Designing an antibody against an archaeal DUF91 protein

Our target is a DUF91 domain-containing protein from Archaea, and the sequence we use may be just one domain of it: MIKAKLIKHDRYVKELVSLIRPNYDSISTHIFLSNNKRVIGEIDIVAEKNGKIDVFEVKCSYRIYKARQQLRKIKKYLDKPINNFFFYCGSANLLHLINI

We start from an antibody Fv: VH: EVKLLESGGGLVQPGGSLKLSCAASGFTFKNYAMNWVRQAPGKGLEWIGEINIDGSKTNYTPSLKDKFIISRDNAKNTLYLQMIKVRSEDTALYYCVREESPLIPFDSWGQGTLVTVSA VL: QAVVTQESALTTSPGETVTLTCRSSTGAVTTFNFANWVQEKPDHLFTGLIGGTSNRLPGVPARFSGSLIGDKAALTITGAQTEDEAIYFCALTYNRLWVFGGGTKLTVL

Predicted structure:
């Protein structure tokens, strides 16, 4: 169950990267989030366009509250200003711009 | 308050060149990507292109890429549009437009500057 | 060569709810077209309303909302006001390129 969910999650991350790549200058995946040199989490996708950063949280199912919680953590701890926060539901192929 | 003020429009003959300016104030210009959009008389809007925050990268509507050069001077808070070998169909109001954030490119607009191309 | 199509004109009355639509020639409009909505008032006064399909830009009245309805992007004005009489443009992105619709003239009588 956990291994299959991680494989499915990584597939959805790759799908989303493919879908958004034409709109961004650069994309990084699986970025570690740190607090005083301790890893406290992982960012699924960081994308840069025109010198500005968007962040994408990927879930297999429509877990929007969980995604919003993770995005708030990223906003709090990432040492760069983030312009847009997105939630992608892989099973629904649905992307939401999240207001945080 | 975001202010964008285009200038440099006027009458130009077919085949001529013209450089439009957009003076920006009320925000940190160097932190925002910018766009040019035009509107021919009685017509809708046409996106010309965009420029990133430091001016190192531009992107244009493919049919227009050889007609225009977008540039910026962050020290002067100014966006530019160089028009090359203008034709009568280039007669339009030209708008300077701020990109609020990635994929939200049209939040704040200038008043436009009119370019008229006639023999 | 994507074509973005909007109603040419719509008429509503103060207090009514009106929905403007934005159709793509390439197929259904999705969240990956990142629909934006822009208002043009006389004379050529342009203001951004909605970005990212549904995100209201700062200062935009709450009566304006963006969504996807069926195969189209939609701008809904809930409780139209006389000052909402304007031309409304949508814009869709296709691989970083932006294409505007032809605009919808909204009359509020």
């Amino acid at each position: 169950m956990i291994k299959a969910k991680l494989i499915k999650h990584d597939r959805y991350v790759k799908e989303l990267v493919s879908l958004i790549r034409p709109n961004y200058d650069s994309i990084s995946t699986h970025i570690f989030l740190s607090n005083n040199k301790r890893v406290i989490g992982e960012i699924d996708i960081v994308a840069e366009k025109n010198g500005k950063i968007d962040v994408f949280e990927v879930k297999c199912s429509y877990r929007i509250y969980k995604a919003r919680q993770q995005l708030r953590k990223i906003k709090k701890y990432l040492d760069k200003p983030i312009n847009n926060f997105f939630f992608y539901c892989g099973s629904a192929n649905l992307l939401h711009l999240i207001n945080i | 308050e975001v202010k964008l003020l285009e200038s440099g429009g006027g009458l130009v003959q077919p085949g001529g060149s013209l450089k439009l300016s957009c003076a920006a104030s009320g925000f940190t210009f160097k932190n925002y990507a910018m766009n040019w959009v035009r509107q021919a008389p009685g017509k809708g809007l046409e996106w010309i292109g965009e420029i990133n925050i430091d001016g190192s990268k531009t992107n244009y509507t493919p049919s227009l890429k050889d007609k225009f050069i977008i540039s910026r001077d962050n020290a002067k808070n100014t966006l530019y549009l160089q028009m090359i070998k203008v034709r009568s169909e280039d007669t339009a109001l030209y708008y300077c437009v701020r990109e609020e954030s990635p994929l939200i490119p049209f939040d704040s607009w200038g008043q436009g500057t009119l370019v008229t191309v006639s023999a | 060569q994507a074509v973005v199509t909007q109603e040419s004109a719509l008429t509503t009355s103060p207090g009514e709810t009106v929905t403007l639509t934005c159709r793509s020639s390439t197929g259904a409009v999705t969240t990956f077209n990142f629909a934006n909505w822009v208002q043009e008032k006389p004379d050529h006064l342009f203001t951004g309303l909605i970005g990212g399909t549904s995100n209201r830009l700062p200062g935009v009245p709450a009566r304006f909302s963006g969504s996807l309805i069926g195969d189209k992007a939609a701008l809904t004005i809930t409780g139209a006001q006389t000052e909402d009489e304007a031309i409304y443009f949508c814009a869709l992105t296709y691989n970083r390129l932006w294409v505007f619709g032809g605009g919808t003239k909204l009359t509020v009588l």

The site has a hydrophobic side, where helix residues L16, L19 and I20 join strand residues F86, Y88, L95 and L97. Its more polar side includes N23, D25, K49, N50, K52 and N84. Antibody residues always carry VH or VL, and unlabelled residues belong to the target. Numbering runs sequentially along each chain and follows no antibody scheme.

Every structure we discuss, and every gain, loss or neutral effect, is a computational estimate rather than a measurement. Each trial is compared with the baseline, meaning the best design so far.

Trial 1. We begin in CDR-L2 with VL G52P and VL N55Q. The glycine only grazes L97, while the asparagine rests against it. The pair is predicted to strengthen binding and enters the baseline. The proline reaches F86 and the glutamine stays on L97. Elsewhere, VH L103 gains contact with F86, and the contacts around N50 rearrange. Better cover for the F86 ring may explain the gain, though we cannot credit either mutation alone.

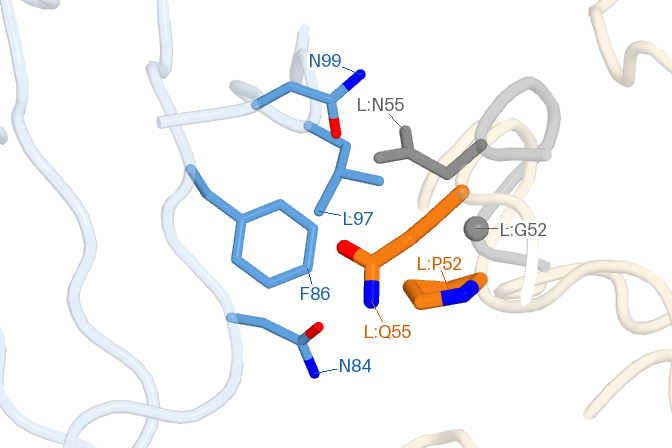
VL G52P and VL N55Q near N84, F86, L97 and N99, with old side chains gray, new ones orange and target residues blue. Here and below, any dashes link polar atoms that lie close in one sampled model; the description keeps to bonds found in a majority of the models.

Trial 2. VL T31S removes a methyl group from a CDR-L1 threonine that touches L95 and hydrogen bonds to its backbone. Predicted affinity is higher, so we keep the serine. It makes the same contacts, which suggests that the hydroxyl is the useful part. The contacts do not explain why losing the methyl helps.

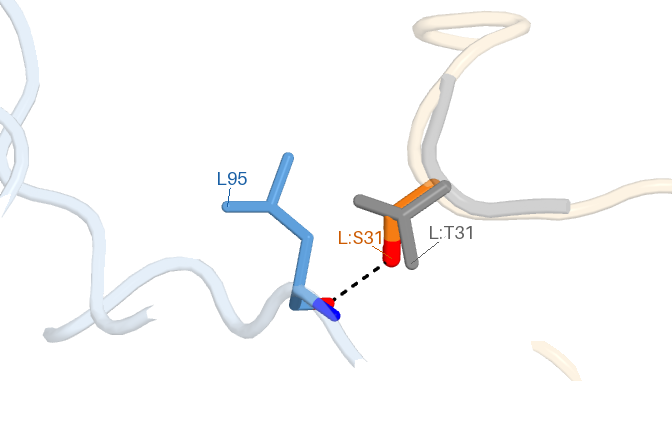
VL T31S beside target residue L95.

Trial 3. Now we combine VH A33G in CDR-H1 with VL T93I in CDR-L3. The alanine has only marginal contact with N50, as does the threonine with N23. This design ranks better, and both mutations carry forward. The glycine remains peripheral, but the isoleucine settles against N23. Hydrogen bonds also form from VH E99 to N50 and from the VH N31 backbone to K52, which loses its bond to VH E100. A closer fit on the polar side is plausible, and either mutation could be responsible.

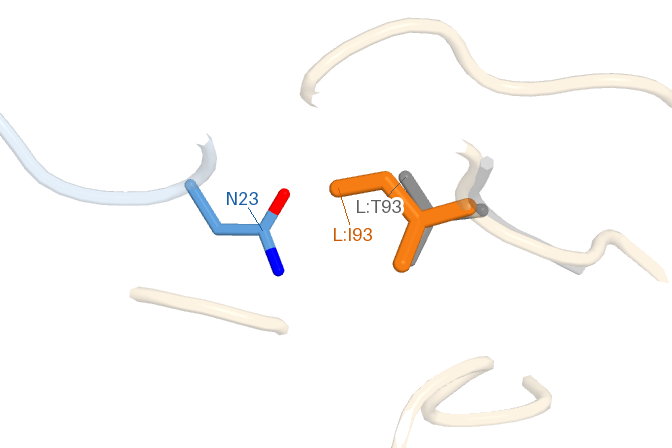
VL T93I beside target residue N23.

Trial 4. VH E50Q changes a CDR-H2 glutamate that forms a salt bridge with K49, and VL N95M changes a CDR-L3 asparagine lying against P22. Together they are predicted to weaken binding, so the baseline stands. The methionine still meets P22, but the glutamine offers K49 only a neutral hydrogen bond, and the VL R96 backbone loses its bond to N23. The missing negative charge is a likely cause, although it is not tested separately.

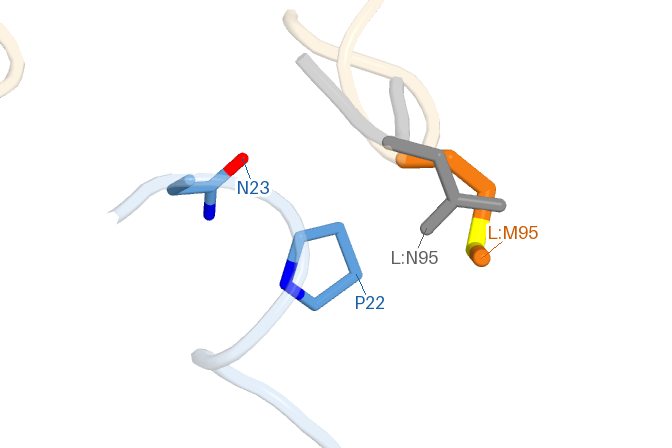
VL N95M with target residues P22 and N23.

Trial 5. VH L103A shortens a CDR-H3 leucine that sits against the rings of Y24 and F86. Predicted affinity is about the same, and we stay with leucine. The alanine merely brushes D54 and N84, while VL F34 picks up contact with Y24. That adjustment may offset the lost packing, so a residue can touch the target without being essential.

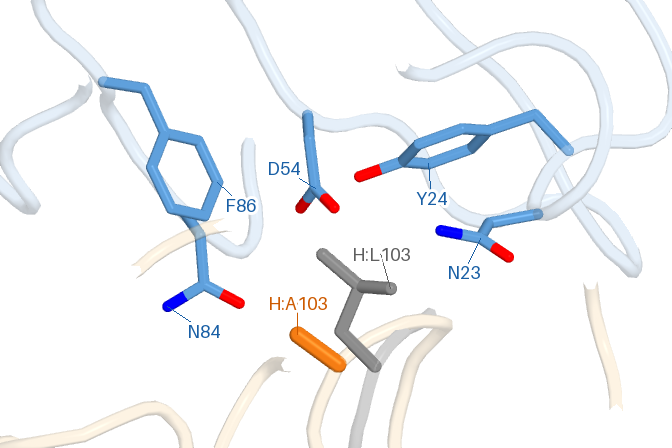
VH L103A among target residues N23, Y24, D54, N84 and F86.

Trial 6. Next door is VH P102S. This proline nestles among Y24, K49, K52 and D54, and its backbone hydrogen bonds to N84. The variant ranks far worse and is set aside. Serine retains Y24 and K49 but gives up the other packing and the bond to N84. The proline ring probably both fills this space and holds the loop in a suitable shape.

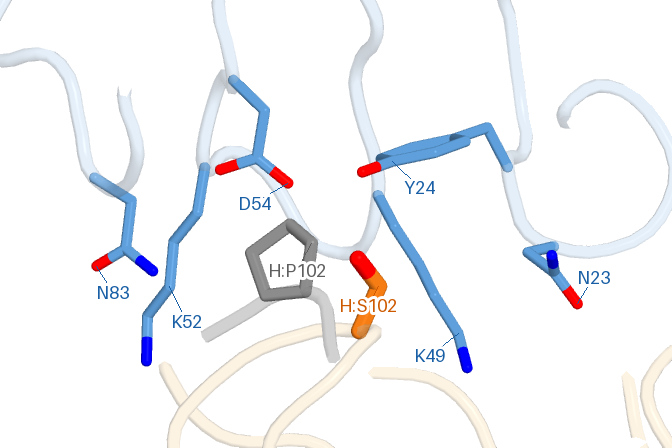
VH P102S with target residues N23, Y24, K49, K52, D54 and N83.

Trial 7. VH E100W puts a large aromatic residue in place of a CDR-H3 glutamate that hardly reaches K52. The ranking is essentially unchanged, and the baseline stays. Tryptophan only skims K52 and N83, so this side chain seems too peripheral for its charge or size to matter much.

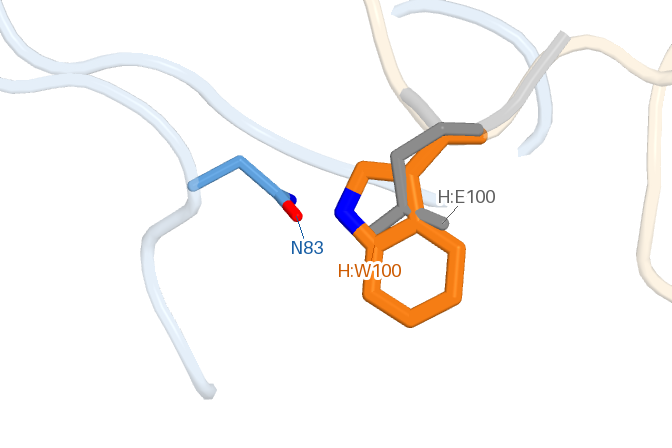
VH E100W near target residue N83.

Trial 8. Still in CDR-H3, we try VH E99D with VH I104Y. The glutamate lies along K49, forms a salt bridge with it and hydrogen bonds to N50; the isoleucine just grazes N84. Predicted binding changes little, and neither mutation is kept. Aspartate preserves the salt bridge and hydrogen bond, while tyrosine finds no consistent partner on the target. In this setting, a shorter acid appears sufficient.

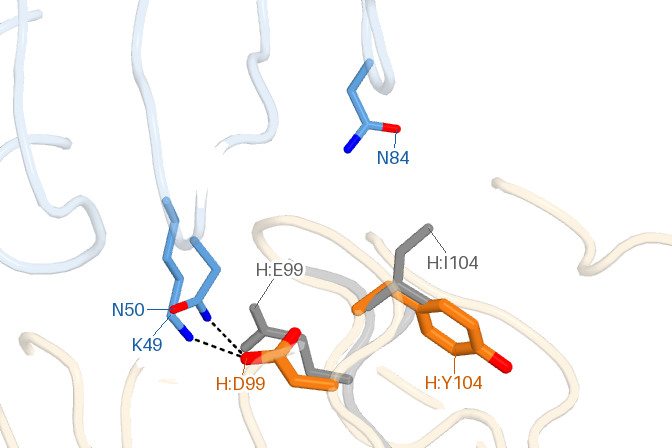
VH E99D and VH I104Y with target residues K49, N50 and N84.

Trial 9. VH L103F and VL Q55Y each introduce a ring. In the baseline, the leucine contacts Y24 and F86, and the glutamine touches L97 and hydrogen bonds to N84. Predicted affinity is much lower, so we discard the pair. The phenylalanine adds N23, and the tyrosine keeps L97 but bonds to N99 instead of N84. Meanwhile, CDR-H3 loses some packing against K49, K52 and N83. Extra bulk at either position may displace the loop.

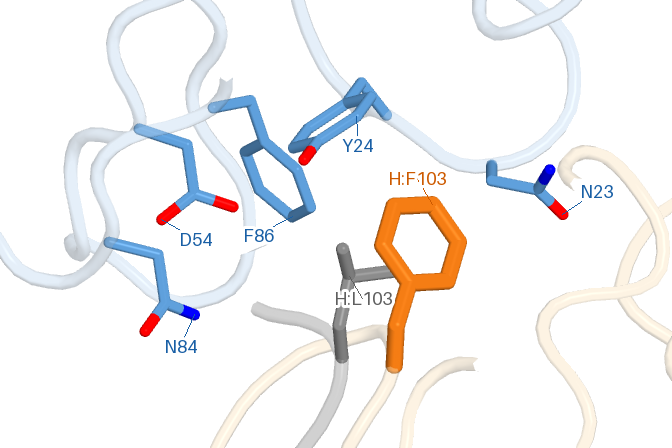
VH L103F among target residues N23, Y24, D54, N84 and F86.

Trial 10. VL F32H exchanges one ring for another in CDR-L1, where the phenylalanine lies among L16, L19, I20, Y88 and L95. This mutation is predicted to weaken binding greatly, and we keep phenylalanine. The variant has no reliable modelled placement, so we cannot describe its contacts. The smaller, more polar histidine is probably a poor match for such hydrophobic surroundings.

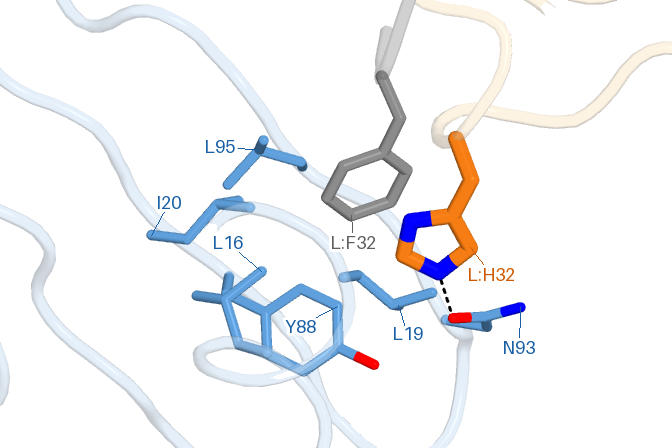
VL F32H with target residues L16, L19, I20, Y88, N93 and L95.

Trial 11. We pair VH Y32F in CDR-H1 with VL F34D in CDR-L1. The tyrosine leans on K52, and the phenylalanine covers F86 and L95. The result ranks far worse and is dropped. Again, the modelled complex is too uncertain to interpret. Putting a charge against hydrophobic residues is the likelier problem, but we cannot exclude a cost from removing the tyrosine hydroxyl.

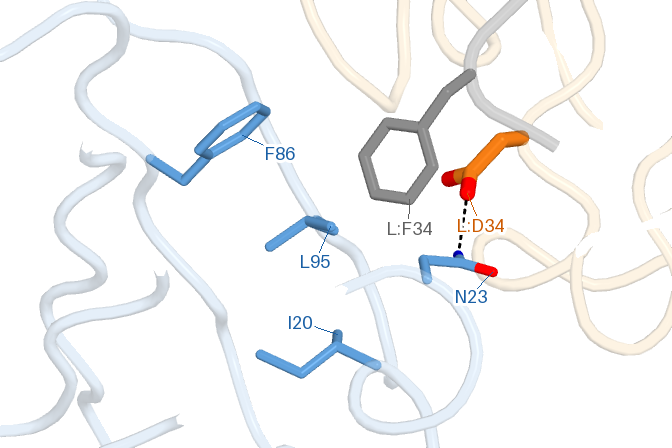
VL F34D with target residues I20, N23, F86 and L95.

Trial 12. Here VH L103F accompanies VL I93R, replacing the leucine on Y24 and F86 and the isoleucine on N23. Predicted affinity is sharply lower, leaving the baseline in place. The arginine hydrogen bonds to N23 but brings positive charge close to K49. The phenylalanine trades F86 for N23, and VH P102 loses its backbone bond to N84. Charge repulsion and crowding may both contribute.

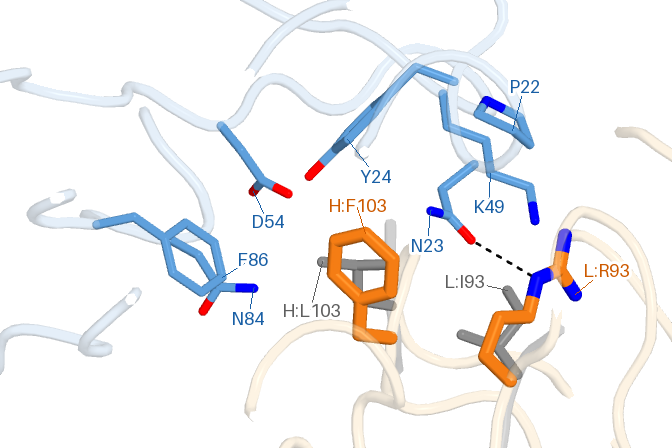
VH L103F and VL I93R with target residues including N23, Y24, K49, N84 and F86.

Trial 13. VH L103F now comes with VL F34Y. Both original residues touch F86, with the leucine also on Y24 and the phenylalanine on L95. The combination is predicted to weaken binding substantially and is not kept. VH F103 meets N23 and Y24, while VL Y34 makes only glancing contact with I20, Y24, F56 and L95. Neither now rests on F86, which may explain the loss. Every variant containing VH L103F so far ranks far worse, but none isolates it.

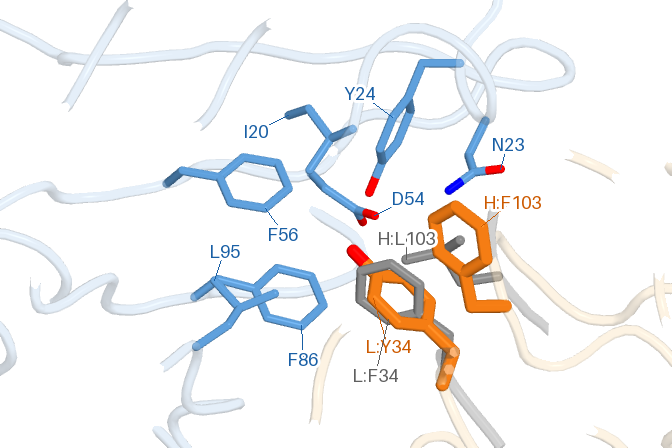
VH L103F and VL F34Y with target residues including I20, Y24, F56, F86 and L95.

Trial 14. We combine VH E99D, at the glutamate engaging K49 and N50, with VL R96V in CDR-L3. The arginine lies against P22, N23 and the like-charged K49, makes backbone-mediated hydrogen bonds with N23 and Y24, and forms a salt bridge with D25. This design ranks worse, so the baseline holds. Valine keeps only P22, and the aspartate now scarcely reaches K49 or N50. Since VH E99D is tolerated in trial 8, losing the arginine's network is the more likely cause.

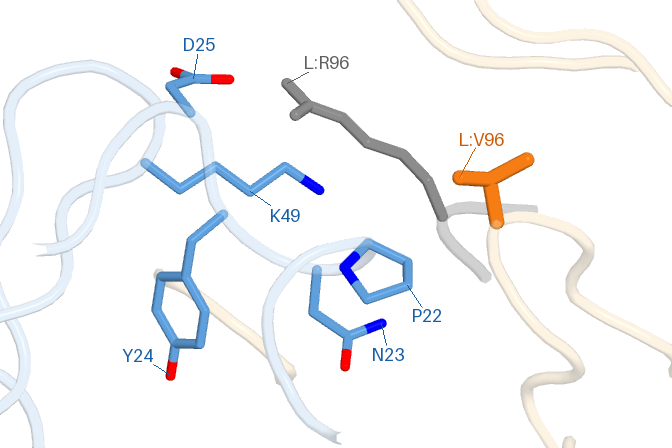
VL R96V with target residues P22, N23, Y24, D25 and K49.

Trial 15. VL I93L moves the branch point of the side chain resting on N23. The two designs rank about equally, and isoleucine stays. Leucine makes the same contact, suggesting that the exact shape matters little between these similarly sized aliphatic residues.

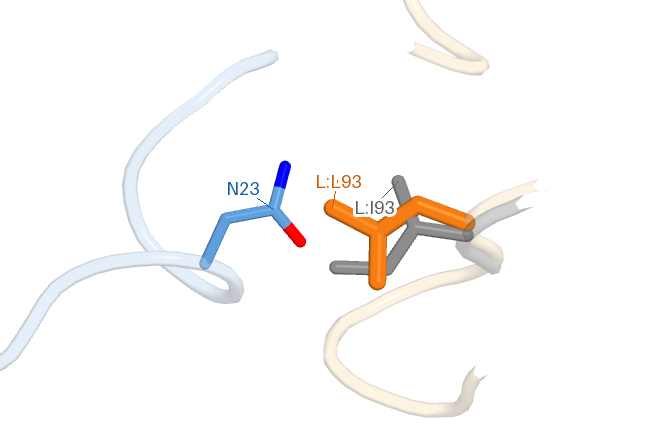
VL I93L beside target residue N23.

Trial 16. In CDR-L2 we try VL P52W and VL Q55T. The baseline proline sits against N84 and F86, while the glutamine bonds to N84 and touches L97. Predicted affinity is lower, and we take neither mutation. Tryptophan spans N84, F86 and L97, but threonine keeps only L97, and the VH P102 backbone also lets go of N84. The broader packing apparently fails to repay the lost hydrogen bonds.

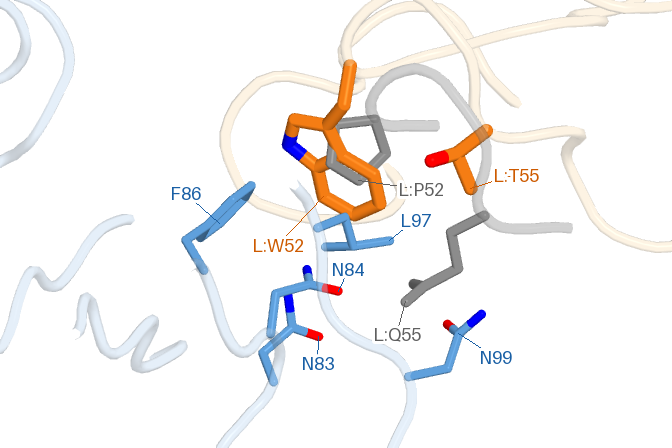
VL P52W and VL Q55T with target residues N83, N84, F86, L97 and N99.

Trial 17. VH G33N adds a side chain where glycine just brushes N50, and VL F32S replaces the ring among L16, L19, I20, Y88 and L95. The pair ranks far worse and is rejected. No dependable arrangement of the complex emerges. In light of trial 10, removing the phenylalanine probably accounts for much of the loss, though the asparagine may add to it.

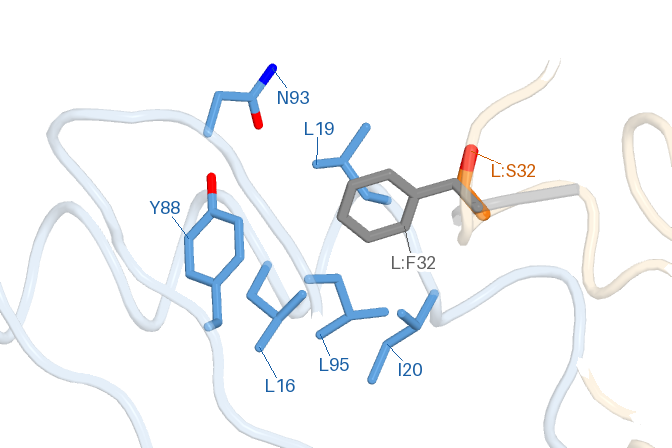
VL F32S, overlaid on the baseline pose, with target residues L16, L19, I20, Y88, N93 and L95.

The best design overall is therefore the one from trial 3, carrying VH A33G with VL T31S, VL G52P, VL N55Q and VL T93I. It ranks far better than the start, and its interface is predicted with confidence. Its sequence is: VH: EVKLLESGGGLVQPGGSLKLSCAASGFTFKNYGMNWVRQAPGKGLEWIGEINIDGSKTNYTPSLKDKFIISRDNAKNTLYLQMIKVRSEDTALYYCVREESPLIPFDSWGQGTLVTVSA VL: QAVVTQESALTTSPGETVTLTCRSSTGAVTSFNFANWVQEKPDHLFTGLIGPTSQRLPGVPARFSGSLIGDKAALTITGAQTEDEAIYFCALIYNRLWVFGGGTKLTVL

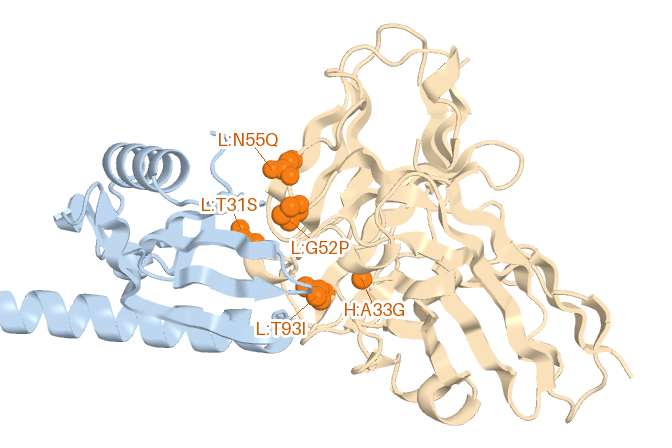
The whole final complex, with the target pale blue, the antibody pale orange and the side chains that differ from the start as orange spheres.

So what does this target want from a binder? On the hydrophobic side, the predictions favor phenylalanine at VL 32, among L16, L19, I20, Y88 and L95. Paired mutations suggest the same preference at VL 34, against F86 and L95. Serine suits VL 31, where it bonds to the L95 backbone, and the combination of VL P52 and VL Q55 serves N84, F86 and L97.

On the polar side, they favor proline at VH 102, with its backbone bonded to N84. Less directly, they support acids at VH 50 and VH 99 facing K49, arginine at VL 96 reaching D25, and a medium aliphatic residue at VL 93 against N23. There is more freedom at VH 100 and VH 104, and VH 103 can shrink to alanine.

The predictions argue against polar replacements for the CDR-L1 phenylalanines, extra positive charge near K49, and combinations that put large rings at VH 103, VL 52 or VL 55. Those rings can make new contacts, but the favored designs preserve the existing fit around K49, N84 and F86.